Student: A methionine in a short helix near the end of the target chain sits beside a sheet rich in acidic residues. What suits such a site? The target is a DUF2283 domain-containing protein from Candidatus Diapherotrites: MLSKFKTDYDAEEDLLYLYNENKKSKGSIEFGDLIVDLEKQGTIVGLEIFEASKYLSELTNKKITKEILDKMQKTTISFVTKKGTTIIKISLPIEKGEVPATIAIQNMHYKSPMTA

The starting minibinder, 75 residues long, is: NYDYSQYSRRGQYLLRKMEREGVPEEIIDLFLEVITAEELDVEKISFLRDYFAERFGERLIRLIHYLEELLQYAQ

In silico complex, binder last:
Amino acid sequence: MLSKFKTDYDAEEDLLYLYNENKKSKGSIEFGDLIVDLEKQGTIVGLEIFEASKYLSELTNKKITKEILDKMQKTTISFVTKKGTTIIKISLPIEKGEVPATIAIQNMHYKSPMTA
Amino acid sequence: NYDYSQYSRRGQYLLRKMEREGVPEEIIDLFLEVITAEELDVEKISFLRDYFAERFGERLIRLIHYLEELLQYAQ
Repeated sequence: MLSKFKTDYDAEEDLLYLYNENKKSKGSIEFGDLIVDLEKQGTIVGLEIFEASKYLSELTNKKITKEILDKMQKTTISFVTKKGTTIIKISLPIEKGEVPATIAIQNMHYKSPMTA
Repeated sequence: NYDYSQYSRRGQYLLRKMEREGVPEEIIDLFLEVITAEELDVEKISFLRDYFAERFGERLIRLIHYLEELLQYAQ
């Protein structure tokens, strides 16, 4: 399941926002530095990553700089759910090509957006 | 001055972003009224979404999407 996402990076806050411009979020789930936005049917339509340069560098064991994130405009994200675990792979640019950042989330449960 | 400690990480980010982008205090106050209310006020949420889309656009895209999410939840 591959989807094209747009990116919005706030360098001052080091927050990376990834979103599907054609879908609307109905609620979100927070996992530490990660917020996962979900549509009505449970499909992932957005991701918000706090401290994104540090978070993604640790996940990939590569230097994912703020400059790299600031220049991103779009990415491809894939999702697979098996036995209650969702695997999210985000394509990140690096000096020579790109690397997947892989996030595993267990037992995603939808939360009300009224808790902002 | 706003006491951000009572809000989620997303809420705190949205508030800091609004201040940094120069959103008038009156509009920030209205946003806070909306998110702390016991019930969703669709008219106020719609006003805010349109206000931010018209005047800020992509600079506040996450905030615009959050307001749209509230409208979707209200249905």

Tutor: It addresses the site mainly through helices 1 and 4. All structures and outcomes here are computed predictions, untested by experiment.

Student: The first swap in the binder is R to H at position 62, in helix 4. The arginine lies against target Y17 and forms salt bridges with D37 and E48.

Tutor: Predicted affinity increases, and the swap is carried forward. H62 still touches target Y17 and hydrogen-bonds to E48. Binder R10 already pairs with both acids, so a second arginine there may be surplus.

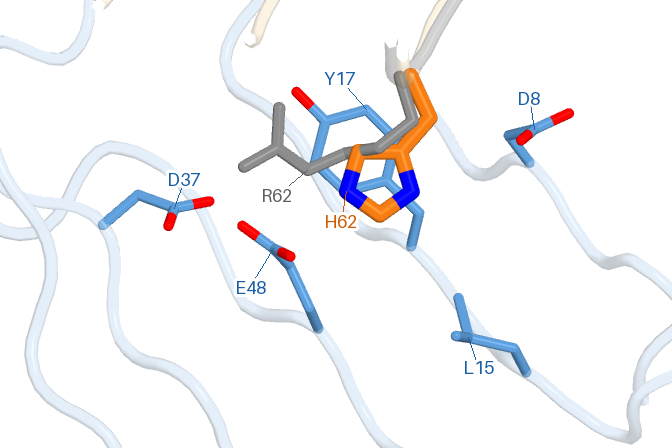
R to H at position 62, with the old side chain gray, the new one orange, and target residues including Y17, D37 and E48 blue. The close-ups each come from a single predicted structure, whose polar contacts are dashed; the text counts only contacts that most of the models share.

Student: Next come R to Q at position 9, G to H at 11, E to S at 69 and Y to W at 73. In helix 1, R9 meets target D33 and F50, while G11 has no steady partner. In helix 4, E69 hydrogen-bonds to target S25, G27 and S28 near D37, and Y73 touches target S112 and P113.

Tutor: This is expected to be a stronger binder and becomes the best design so far. Q9 hydrogen-bonds to target E30 and the G32 backbone, H11 reaches target M114, and S69 rests on target S25 and P113. W73 spreads across target K26 and Y110 through P113. The broader ring and the removal of an acid near D37 may both help, but neither is tested alone.

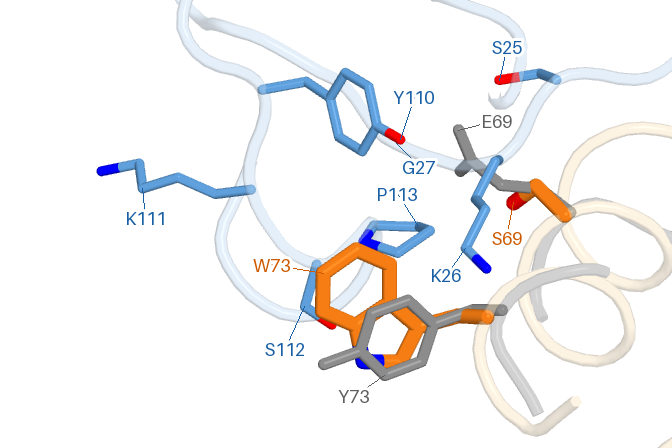
E to S at position 69 and Y to W at 73, with target S25, K26, Y110 and P113.

Student: What about Q to R at position 9, E to L at 25, S to Q at 69 and Q to E at 72? E25 has no lasting target contact, and Q72 lies along target K24 to K26.

Tutor: Predicted affinity is about unchanged, so the swaps are dropped. R9 pairs with target D33, E72 pairs with target K24, and Q69 hydrogen-bonds to target S25, G27 and S28. New polar contacts may only repay the cost of shedding water.

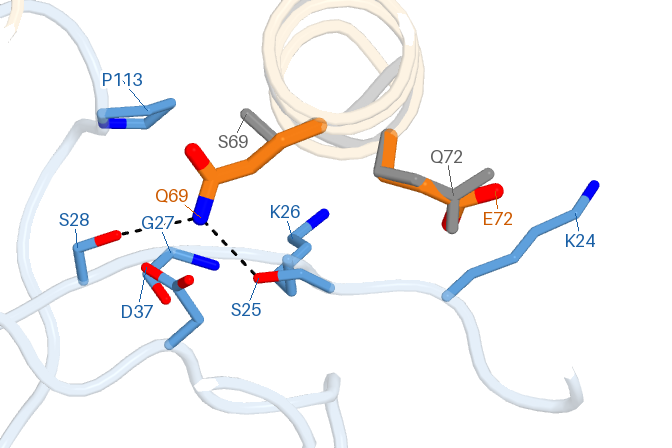
S to Q at position 69 and Q to E at 72, with target K24 through S28.

Student: And Q to G at position 9, where glutamine meets target E30, G32 and F50?

Tutor: Binding is predicted to stay similar. Glycine only grazes F50, suggesting that the glutamine's hydrogen bonds contribute little.

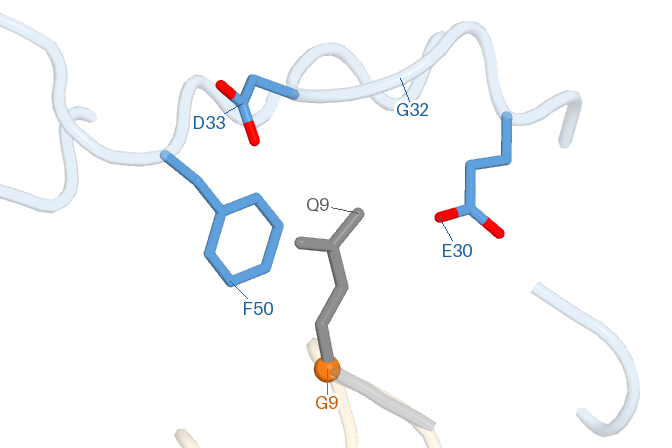
Q to G at position 9, with target E30, G32 and F50.

Student: Binder H65 sits against target Y17 and Y19, hydrogen-bonding to Y17. What does H to P at position 65 do?

Tutor: It is predicted to impair binding and is discarded. Proline keeps only a faint contact with Y17. Lacking a backbone NH, it may also disturb helix 4.

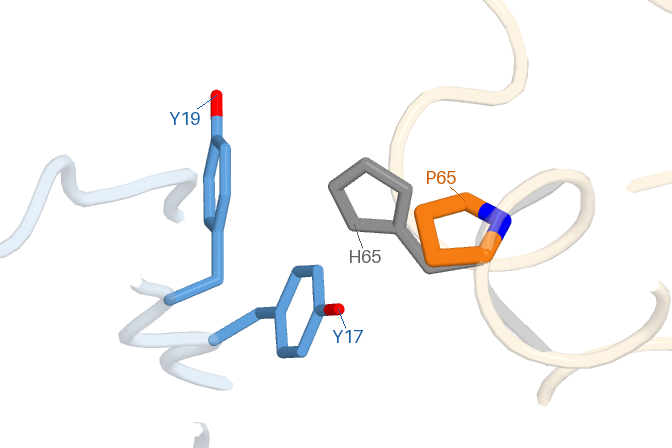
H to P at position 65, with target Y17 and Y19.

Student: How about K to H at position 17? That helix 1 lysine pairs with target D10.

Tutor: Predicted affinity holds steady. Histidine hardly reaches D10, but binder Y13 and R20 also engage that acid, perhaps making the lysine dispensable.

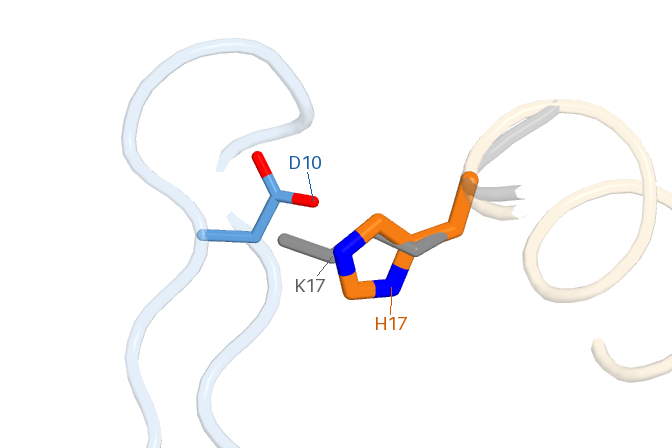
K to H at position 17, with target D10.

Student: Back at the histidine on target Y17 and Y19, what of H to K at position 65?

Tutor: The design is expected to bind about equally well. Lysine lies against both tyrosines and hydrogen-bonds to the target K23 backbone. Unlike proline, it probably supplies both ring coverage and a regular helix.

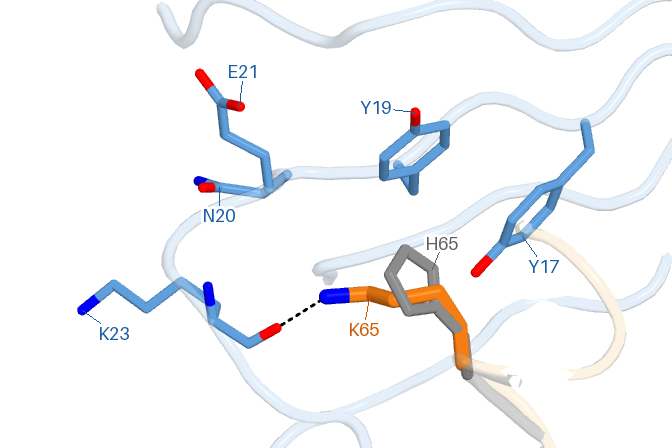
H to K at position 65, with target Y17, Y19 and K23.

Student: The next round has R to S at position 10, V to A at 34, L to H at 70 and Q to M at 72. R10 bridges target D37 and E48, touches target I35, and hydrogen-bonds to S28 and the P113 backbone. V34 brushes target M114, L70 covers target P113 and M114, and Q72 lines target K24 to K26.

Tutor: Predicted affinity decreases sharply. S10 loses the salt bridges and hydrogen bonds, and binder H11 and I35 leave target M114, although H70 keeps the leucine's partners. Uncovering the acids is a plausible cause, but a polar residue at 70 could also cost something.

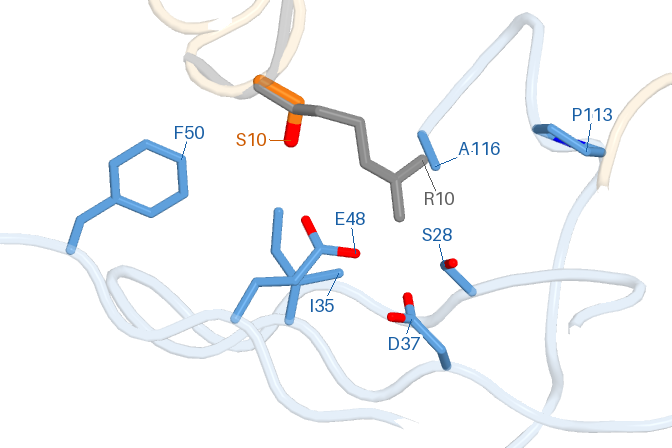
R to S at position 10, with target S28, D37, E48 and P113.

Student: Then R to E at position 20, I to V at 35, I to P at 61 and L to A at 70? R20 pairs with target D10 and E13, and I61 touches target D8 and Y19. Binder I35 and L70 both meet target M114.

Tutor: This is expected to be a much weaker binder. E20 puts negative charge near target D10 and E12, and A70 loses target P113. P61 keeps its contacts but may strain helix 4. Repulsion, lost packing and strain could all contribute.

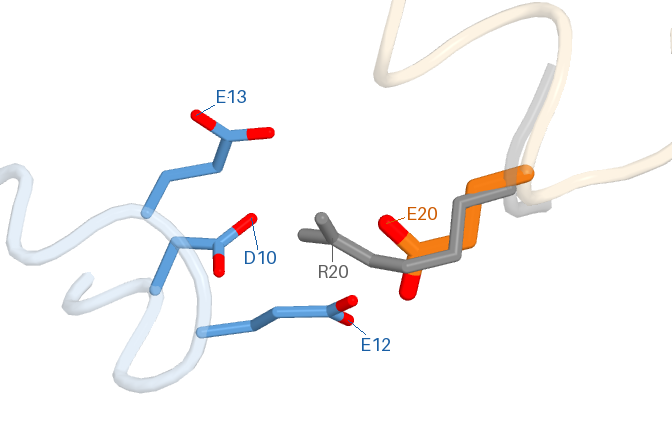
R to E at position 20, with target D10, E12 and E13.

Student: What about Q to S at position 72 alone, along target K24 to K26?

Tutor: Little changes in predicted affinity. Serine still touches K26 and makes a backbone hydrogen bond with it, so a long side chain seems unnecessary.

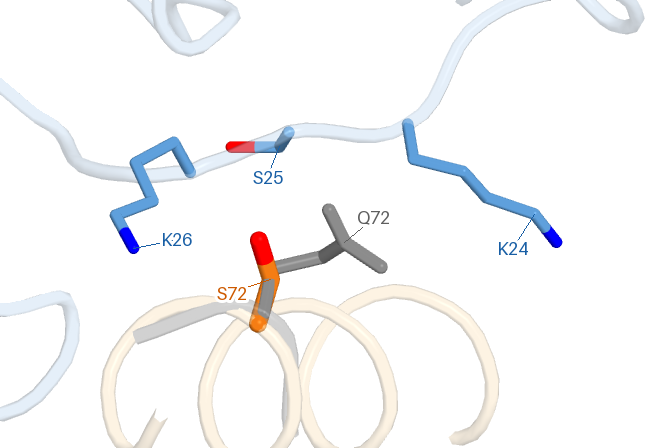
Q to S at position 72, with target K24, S25 and K26.

Student: Now take R to F at position 10, E to D at 68, S to A at 69 and Q to N at 75. R10 holds target D37 and E48, and S69 touches target S25 and P113. E68 has no steady partner, and Q75 skims target K26.

Tutor: Together they are predicted to impair binding greatly. F10 meets target I35, F50 and A116 but cannot pair with the acids, and binder Q9 loses its hydrogen bonds. The other swapped positions change contacts little, which points toward position 10 without proving it.

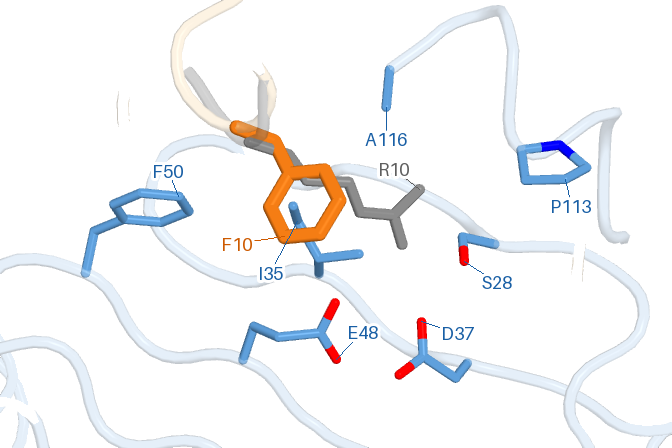
R to F at position 10, with target I35, D37, E48 and F50.

Student: What follows from S to T at position 8, Q to R at 9, H to R at 62 and W to Y at 73? S8 grazes target A116, Q9 meets target E30, H62 bonds to target E48, and W73 spans target K26 and Y110 through P113.

Tutor: Predicted affinity decreases, even though R9 and R62 form salt bridges. Y73 gives up target K26, Y110 and K111. The smaller ring and the reversal of the first round's swap are the likely costs.

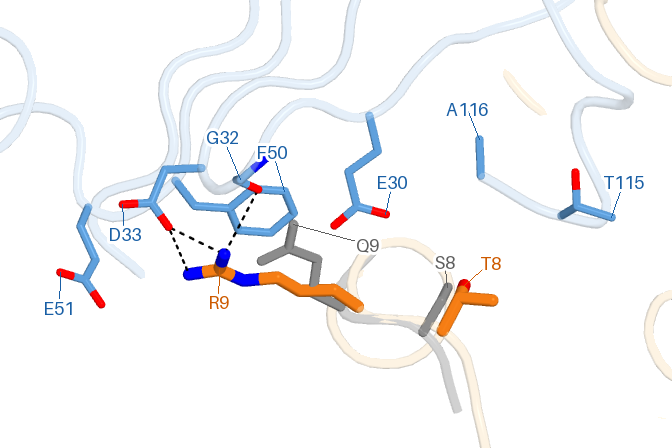
Q to R at position 9 and S to T at 8, with target D33, F50, E51 and A116.

Student: Another round combines R to H at position 10, R to H at 16, H to Y at 62 and Y to L at 66. R10 and H62 share target E48, R16 pairs with target E13, and Y66 hydrogen-bonds to the target P113 backbone.

Tutor: A far weaker binder is expected. Its placement on the target is too uncertain for contacts to explain why.

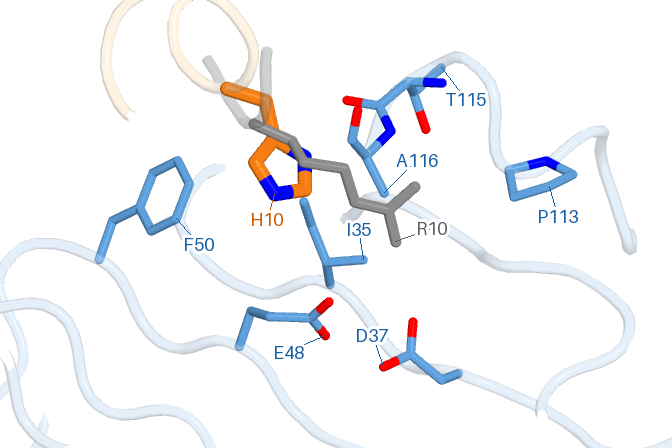
R to H at position 10, with target D37, E48 and P113.

Student: And Y to F at position 7, Q to R at 9, R to N at 55 and S to Q at 69? Y7 and R55 lack steady target contacts, while Q9 faces target E30 and S69 faces target S25.

Tutor: Predicted binding is comparable to the best design so far. R9 again finds target D33, and Q69 bonds to target S25, G27 and S28, with no evident net benefit.

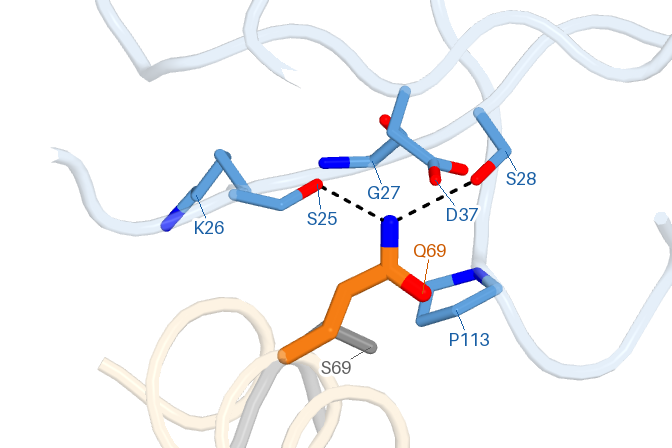
S to Q at position 69, with target S25, G27 and S28.

Student: What about just S to K at position 69, against target S25 and P113?

Tutor: Predicted affinity decreases steeply. Lysine forms salt bridges with target D37 and E48, while binder I61 loses target Y19 and binder Q72 loses target S25. It may crowd the acids that binder R10 uses. Since designs with glutamine here fare about as well as with serine, charge seems a likelier problem than size alone.

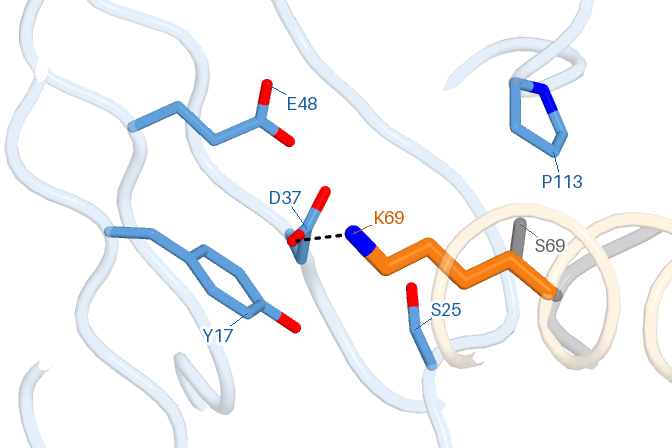
S to K at position 69, with target S25, D37 and E48.

Student: How does Q to R at position 9 fare alone, replacing the bonds to target E30 and G32?

Tutor: It is predicted to leave binding much the same. Arginine keeps target F50 and pairs with D33, apparently an even trade.

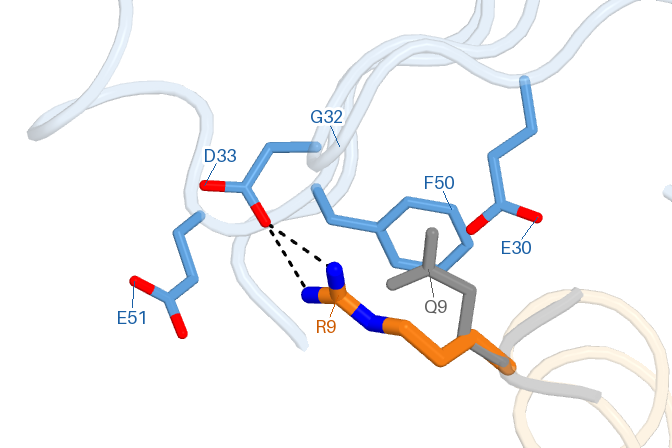
Q to R at position 9, with target E30, D33 and F50.

Student: And Q to E at position 9, replacing those same bonds?

Tutor: Again, predicted affinity is similar. Glutamate touches target F50 despite the nearby negative charges of E30 and D33. Water may screen charge at this position.

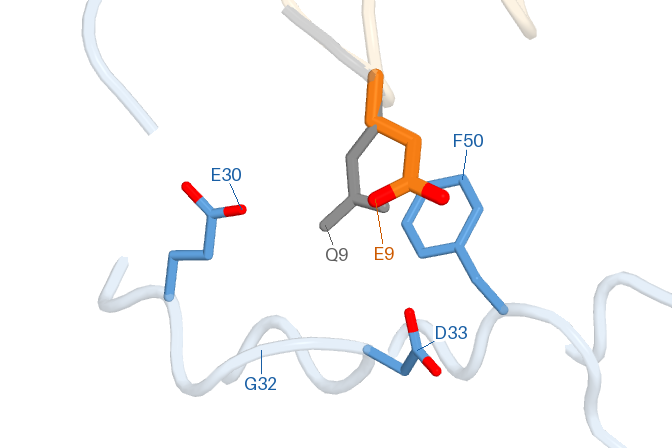
Q to E at position 9, with target E30, D33 and F50.

Student: Consider Q to N at position 9, R to Q at 10, Y to F at 13 and V to A at 34. Q9 bonds to target E30, R10 bridges target D37 and E48, Y13 hydrogen-bonds to target D10, and V34 brushes target M114.

Tutor: That is expected to be a weaker binder. Q10 hydrogen-bonds to target E48 without the salt bridges. N9 and F13 keep their packing but lose their hydrogen bonds. The missing charge at 10 fits earlier rounds, though the tyrosine hydroxyl may matter too.

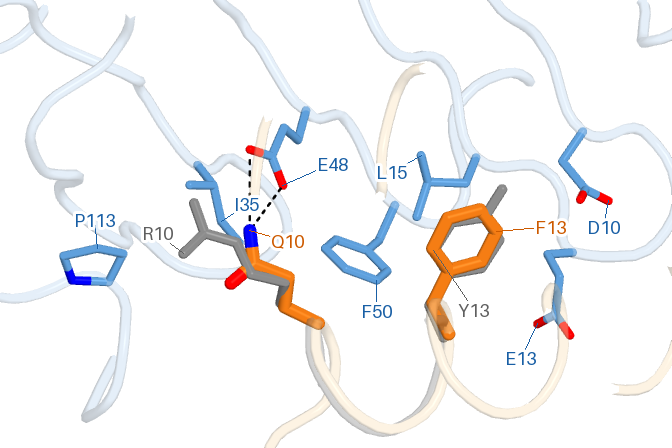
R to Q at position 10 and Y to F at 13, with target D10, L15 and E48.

Student: What about I to V at position 35, where helix 2 meets target M114?

Tutor: Predicted affinity hardly moves. Valine only skims M114, so that contact seems minor, and the earlier loss involving this swap probably comes from its companions.

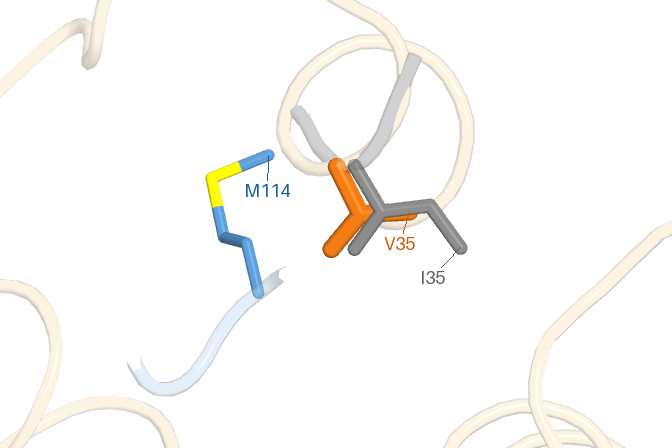
I to V at position 35, with target M114.

Student: Which design comes out best overall?

Tutor: The one from the second round, carrying Q9, H11, H62, S69 and W73. Its modelled interface is confident, and it is expected to be a much stronger binder than the start: NYDYSQYSQRHQYLLRKMEREGVPEEIIDLFLEVITAEELDVEKISFLRDYFAERFGERLIHLIHYLESLLQWAQ

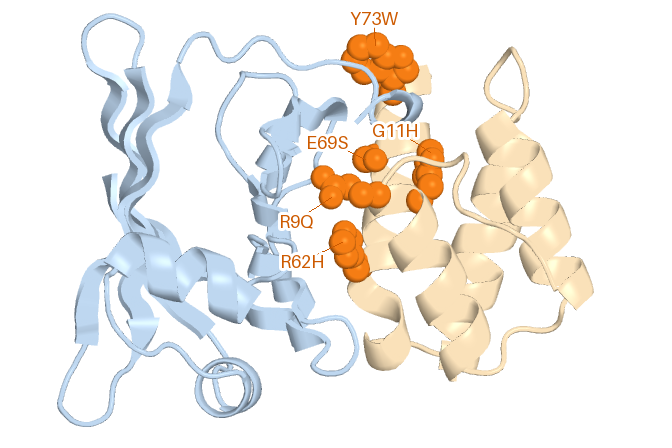
The final complex, with the target pale blue, the binder pale orange and side chains that differ from the start as orange spheres.

Student: So what does this target want from a binder?

Tutor: The predictions favor arginine at position 10 against target D37 and E48. Every design replacing it fares worse, although always with other swaps present. Nearby, they favor histidine over arginine at 62 and an uncharged residue at 69. They also favor designs with tryptophan at 73 and Y66 and L70 around target P113, and with Y13 and R20 facing target D10 and E13, though none of these is tested alone.

Position 65 suits a side chain that covers target Y17 and Y19, such as histidine or lysine. Position 9 is permissive, and 17, 35 and 72 tolerate the single swaps tried. The predictions argue against proline in helix 4, lysine at 69 and probably an acid at 20. Even on this acidic surface, an added salt bridge does not reliably raise predicted affinity.